# Fitting a helical minibinder to a peptidase A2 domain

A tyrosine on a β-strand, offering both an aromatic ring and a hydroxyl group, marked this site on the peptidase A2 domain-containing protein from Methanosarcinales. Small nonpolar residues and charged loops made up much of its surroundings. All structures and outcomes here were computed rather than measured, so real binding may differ.

Target sequence: MGRLYRAIEVASGDRHAYTVGFIDTGADKSVMSRRLADSMGMELKGRIEMVSASGHLIVGQQAEVGVRTLADDMTADIEIGVTDELFDDEIDENGVEVIIGLDFLEEVNMKIEFR

Starting minibinder, 93 residues: SKELERKEELMVKEFLKEVKAITKHLPNLSKEFREIIKLFINIMKDALAGEGTEAKKKRAKELFNELKKRNPKLAAKMKELYKAFLKILKKYS

The two are predicted to dock like this:
Amino acid sequence: MGRLYRAIEVASGDRHAYTVGFIDTGADKSVMSRRLADSMGMELKGRIEMVSASGHLIVGQQAEVGVRTLADDMTADIEIGVTDELFDDEIDENGVEVIIGLDFLEEVNMKIEFR
Amino acid sequence: SKELERKEELMVKEFLKEVKAITKHLPNLSKEFREIIKLFINIMKDALAGEGTEAKKKRAKELFNELKKRNPKLAAKMKELYKAFLKILKKYS
């Protein structure tokens, strides 16, 4: 079974953070931890409702962010969901602060297809 | 192999903890700094896979020399990171 996580760079303006991203093809939208977003001083906007894998409603905000996977250079700018509710002890134990969903993967793939 | 992939995962996670600690309070990381971090991660992956690492090591050295000229404070932080990089590489070799 292949690995589902990646070392990534998250960029907002001139600020950059390096962390672990977990690739989840079952997620339509990428999300990042609120703690990480705050540490980067990101401007959070709007209100978004997300549904966890267990069916619980999670309310968060959104931010514009650049994401780059470091080993394979997949890169896209996305509007990422921001919450701490998806980053429990199990995810934090593995160092994951970003869940990479289909929005990112499709954006990367669309760039490849139109080159 | 699965065991090699798991070893790589653990090594990279350990390195990222050091990167996070060293960069936590550094605004506006320069392009050279950011590219050296990428190179270190890829060198670690190449080394575990038994692939040659000299080209990436040479490029990282070139970027560090430019970093040292342009931003001595960031270069000092990169030296701290390089020590952690070597220690982690040795641990997993």

The tyrosine, target Tyr18, met Val19 from binder helix 1 and Arg34 and Ile37 from helix 2. Binder Leu16 and Ile41 covered target Ala7, while binder Lys20, Glu35 and Lys38 formed salt bridges with target Glu97, Arg68 and Asp73, respectively.

## 1. K13H

K13H was expected to hurt relative to the starting design. Lys13, on binder helix 1, had rested against target Asn94 and hydrogen-bonded to it, whereas the histidine candidate could not be placed reliably. The shorter, mostly neutral side chain may have been unable to reach that loop.

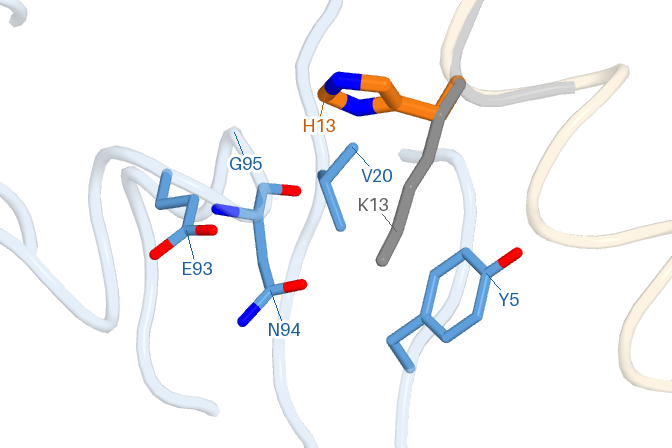
K13H overlaid on the starting pose near target Glu93 and Asn94, with the old side chain gray, the new one orange and target residues blue. These views use one predicted model apiece and draw its polar contacts as dashes; the text counts only contacts that most of the models share.

## 2. E8M

The replacement E8M was also expected to hurt. Glu8, on binder helix 1, had no consistent contact with the target, yet methionine left the binding arrangement uncertain. The contacts did not explain this result.

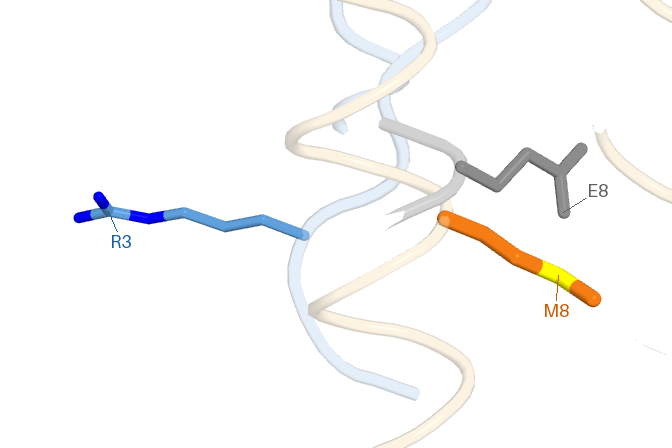
E8M beside target Arg3.

## 3. L16S

Introducing L16S was predicted to hurt. Leu16, on binder helix 1, had lain across target Ala7, Thr19 and Val20, and no dependable pose emerged with serine. A small, polar side chain probably left this largely nonpolar strand surface poorly covered.

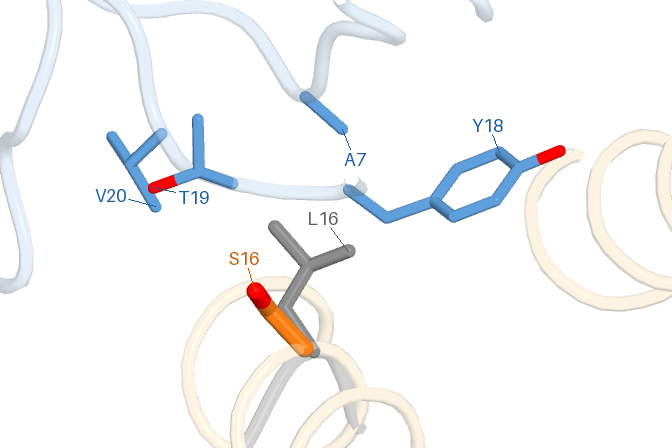
L16S overlaid on the starting pose, with target Ala7, Tyr18, Thr19 and Val20.

## 4. K2L

For K2L, the expectation was that it would hurt. Lys2 sat at the beginning of binder helix 1 without a steady target partner. The leucine candidate had no clear placement, for reasons the contacts did not reveal.

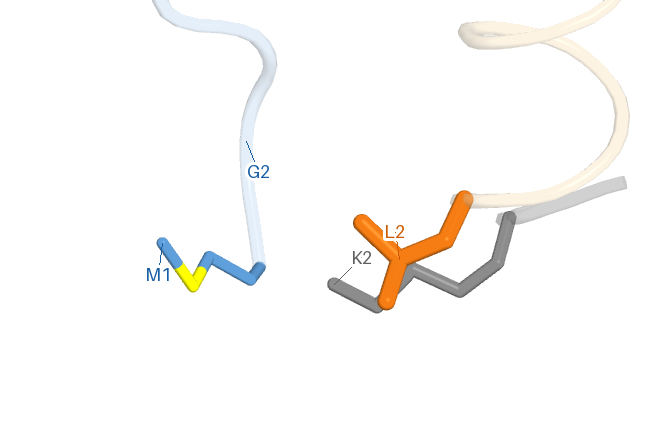
K2L overlaid on the starting pose, with target Met1 and Gly2.

## 5. R34T

R34T was expected to hurt. Arg34, on binder helix 2, had leaned against target His16 and Tyr18, though it lay near the like charge of target Arg68. Threonine removed that possible repulsion but gave no trustworthy pose, suggesting that arginine's packing outweighed its electrostatic cost.

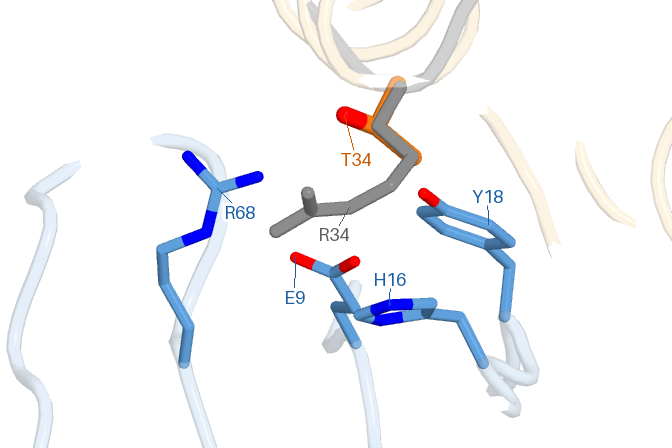
R34T overlaid on the starting pose, with target His16, Tyr18 and Arg68.

## 6. K45F

K45F, too, was predicted to hurt, leaving the starting design as the current lead. Lys45, on binder helix 2, had touched target Ala71, and with phenylalanine the complex became uncertain. A flexible chain with a water-compatible tip may have suited this loop better than a rigid ring.

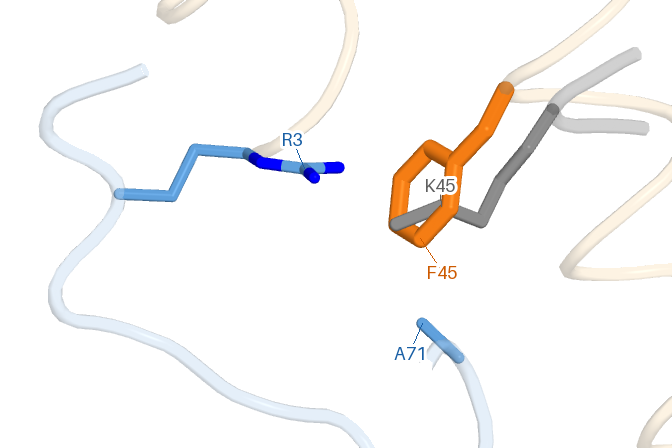
K45F with target Arg3 and Ala71.

## 7. N42Q

N42Q was expected to help greatly, and this candidate became the current lead. Asn42, on binder helix 2, had only grazed target Leu70 and Ala71. Gln42 hydrogen-bonded to the Leu70 backbone and settled against Ala71, its extra methylene apparently bringing the amide within reach of the loop. Elsewhere, binder Leu29 gained contact with target Tyr18, and binder Lys38 with target Leu70.

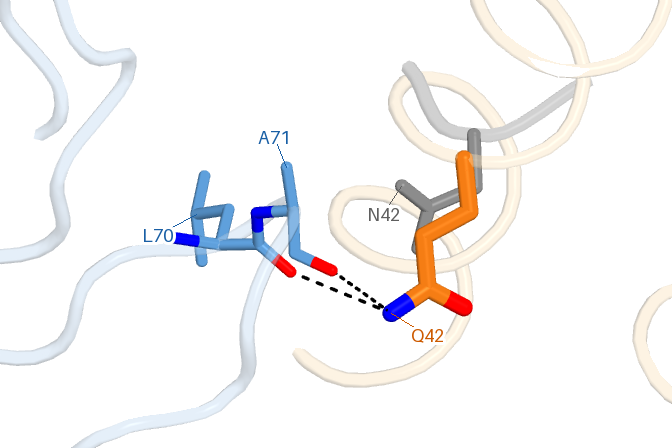
N42Q with target Leu70 and Ala71.

## 8. R34T

Repeated on the N42Q background, R34T was expected to hurt badly. In the current lead, binder Arg34 lay against target His16, and threonine again left the placement unresolved. The added loop contacts seemed unable to compensate for losing arginine.

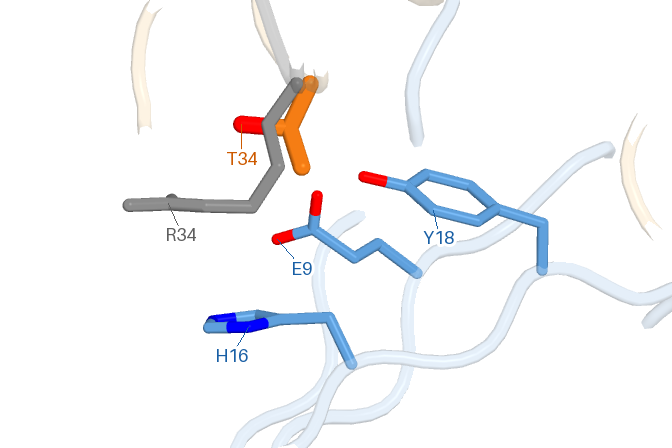
R34T overlaid on the N42Q pose, with target Glu9, His16 and Tyr18.

## 9. R34K

The prediction for R34K was that it would hurt severely. Lysine kept the positive charge of binder Arg34, but no reliable complex was obtained. Charge alone therefore seemed insufficient, and the contact with target His16 may have depended on arginine's flat guanidinium group.

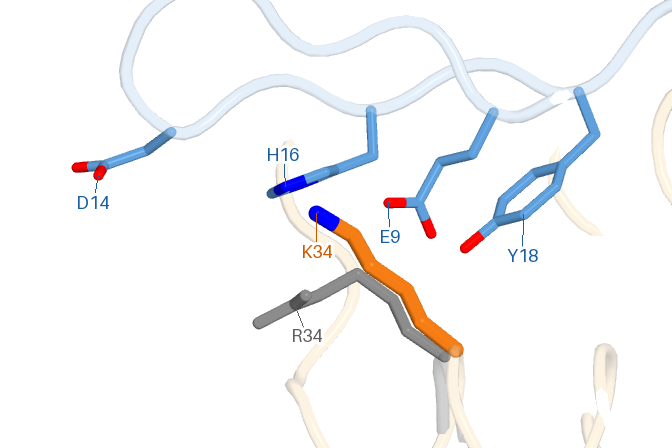
R34K overlaid on the N42Q pose, with target Glu9, Asp14, His16 and Tyr18.

## 10. K20Y

K20Y was expected to hurt a great deal. Lys20, on binder helix 1, had formed a salt bridge with target Glu97, which neutral tyrosine could not reproduce. The candidate lacked a convincing pose, plausibly because that charge pair had helped position the helix.

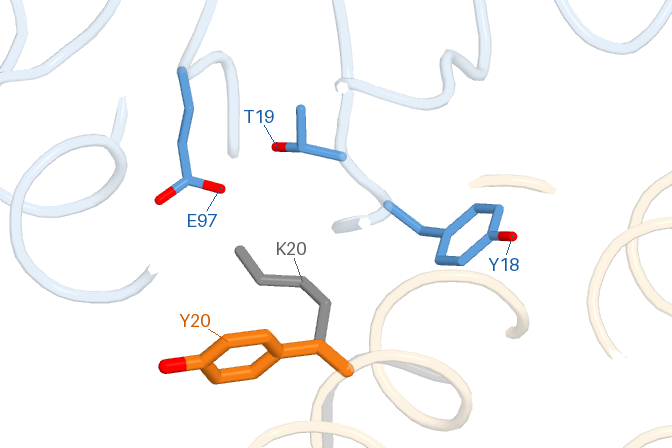
K20Y overlaid on the N42Q pose, with target Tyr18, Thr19 and Glu97.

## 11. R34Y

Making the R34Y replacement was predicted to hurt sharply. An aromatic ring could in principle have taken over binder Arg34's contact with target His16, but the binder's position became doubtful. A flat group without arginine's charge and flexibility appeared to be a poor substitute.

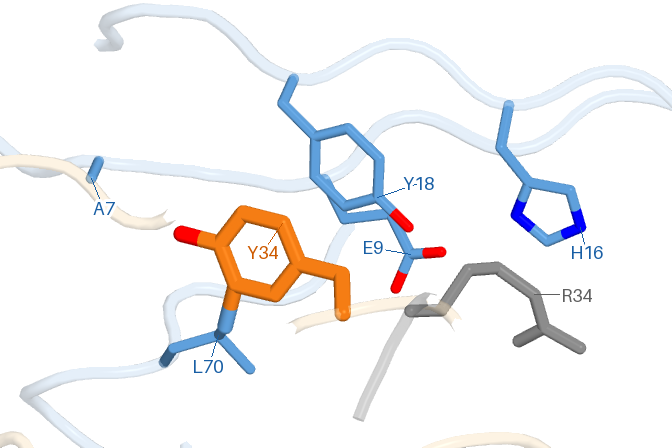
R34Y with target Glu9, His16, Tyr18 and Leu70.

## 12. I37Q

I37Q was expected to hurt, so N42Q remained the current lead. Ile37, on binder helix 2, had pressed against target Tyr18. Gln37 instead hydrogen-bonded to that residue's backbone, and the binder adopted a different pose. The polar bond probably did not repay the loss of nonpolar packing.

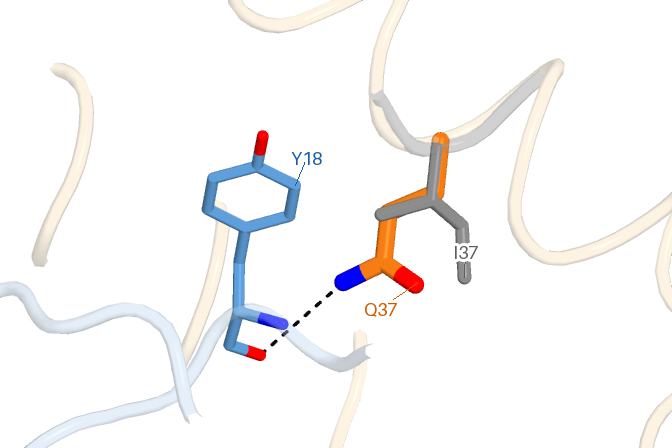
I37Q beside target Tyr18, with the earlier binder overlaid on the new pose.

## 13. I41Y

I41Y was expected to help, making I41Y/N42Q the current lead. On binder helix 2, Tyr41 kept isoleucine's contacts with target Ala7 and Leu70 and extended to Ala71. The larger ring may have filled the space between strand and loop more completely.

Binder Leu16 also gained contact with target Tyr18, and binder Lys20 with target Thr19. Against these gains, binder Leu29 lost touch with target Tyr18, and binder Glu35 came near the like charge of target Asp73.

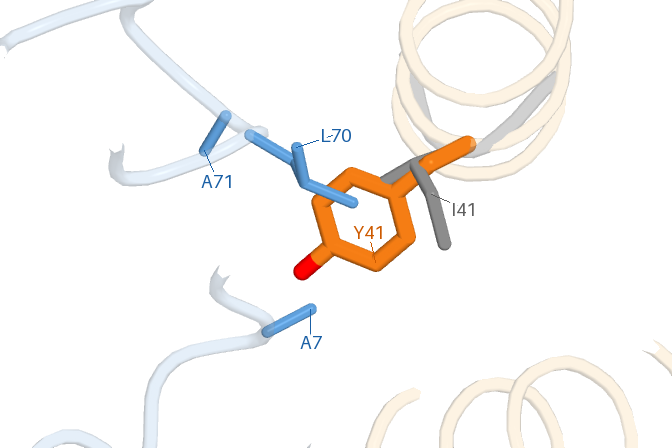
I41Y with target Ala7, Leu70 and Ala71.

## 14. R34S

Compared with I41Y/N42Q, R34S was expected to hurt heavily. Binder Arg34's packing against target His16 gave way to a Ser34 hydrogen bond with target Tyr18 and a backbone hydrogen bond with target Arg68. Binder Leu29 also returned to target Tyr18. These additions apparently could not replace what arginine supplied, a reminder that new hydrogen bonds need not improve a design.

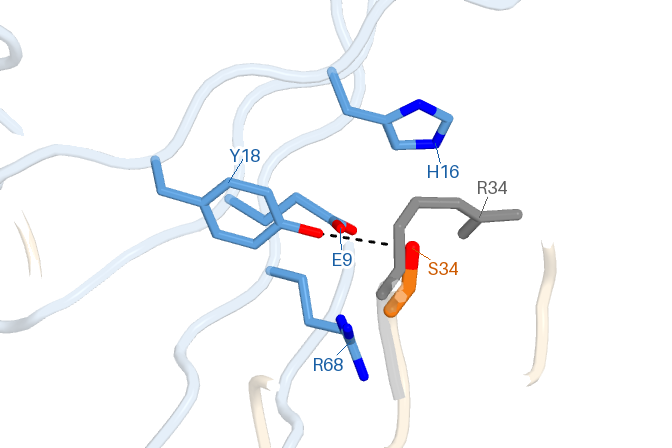
R34S with target His16, Tyr18 and Arg68.

## 15. R34F

R34F was likewise predicted to hurt greatly. With phenylalanine in place of the binder arginine that had met target His16, no credible pose was found. As with tyrosine, bulk and flatness seemed inadequate without arginine's reach and charge.

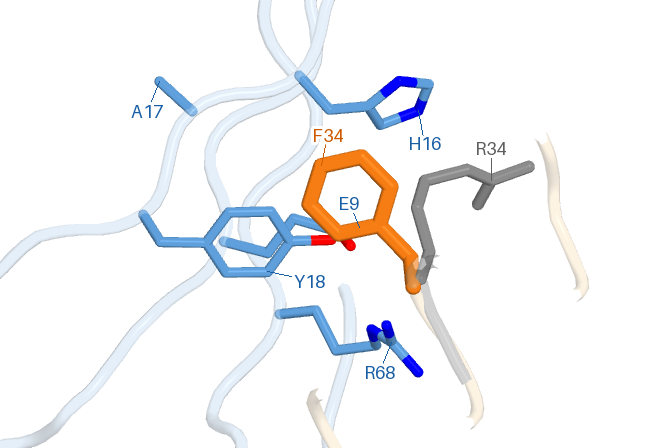
R34F overlaid on the I41Y/N42Q pose, with target His16, Ala17, Tyr18 and Arg68.

## 16. V12M

V12M was expected to help and was carried forward. Val12, on binder helix 1, had just brushed target Ala7, whereas Met12 spread over target Tyr5, Arg6, Ala7 and Val20. Its longer, flexible chain probably reached strand surface that valine could not. Binder Glu9 also regained its contact with target Tyr5, and binder Lys13 its hydrogen bond to target Asn94.

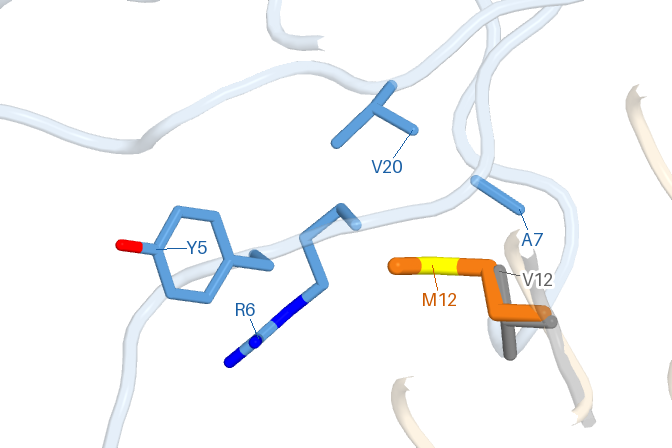
V12M with target Tyr5, Arg6, Ala7 and Val20.

## What the predictions favored

The best candidate overall was V12M/I41Y/N42Q. Together, its replacements were expected to help greatly relative to the start, and its interface was predicted with confidence.

Final sequence: SKELERKEELMMKEFLKEVKAITKHLPNLSKEFREIIKLFYQIMKDALAGEGTEAKKKRAKELFNELKKRNPKLAAKMKELYKAFLKILKKYS

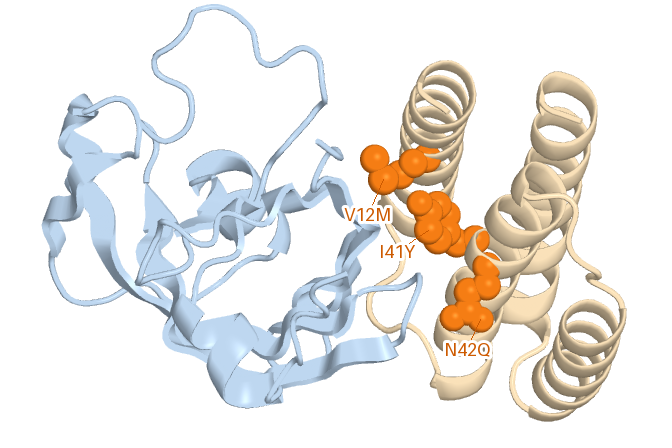
The whole final complex, with the target pale blue, the binder pale orange and side chains differing from the start as orange spheres.

The predictions favored generous nonpolar coverage of the target's strands: methionine at binder position 12 and leucine at 16 over target Ala7 and Val20, and isoleucine at binder position 37 against target Tyr18. At the target's Leu70–Ala71 loop, they preferred an aromatic tyrosine at binder position 41 and a glutamine at 42, long enough to hydrogen-bond to the backbone.

Around this center, they favored long, positively charged binder residues: Lys13 at target Asn94, Lys20 at target Glu97, Lys45 at target Ala71 and Arg34 at target His16, where even lysine was a poor substitute. They argued against putting rings at those positions, shortening binder Arg34, making binder positions 16 or 37 polar, or placing nonpolar residues at 2 and 8. The favored replacements all lengthened a side chain that already lay at the target's surface, while leaving the surrounding charged residues intact.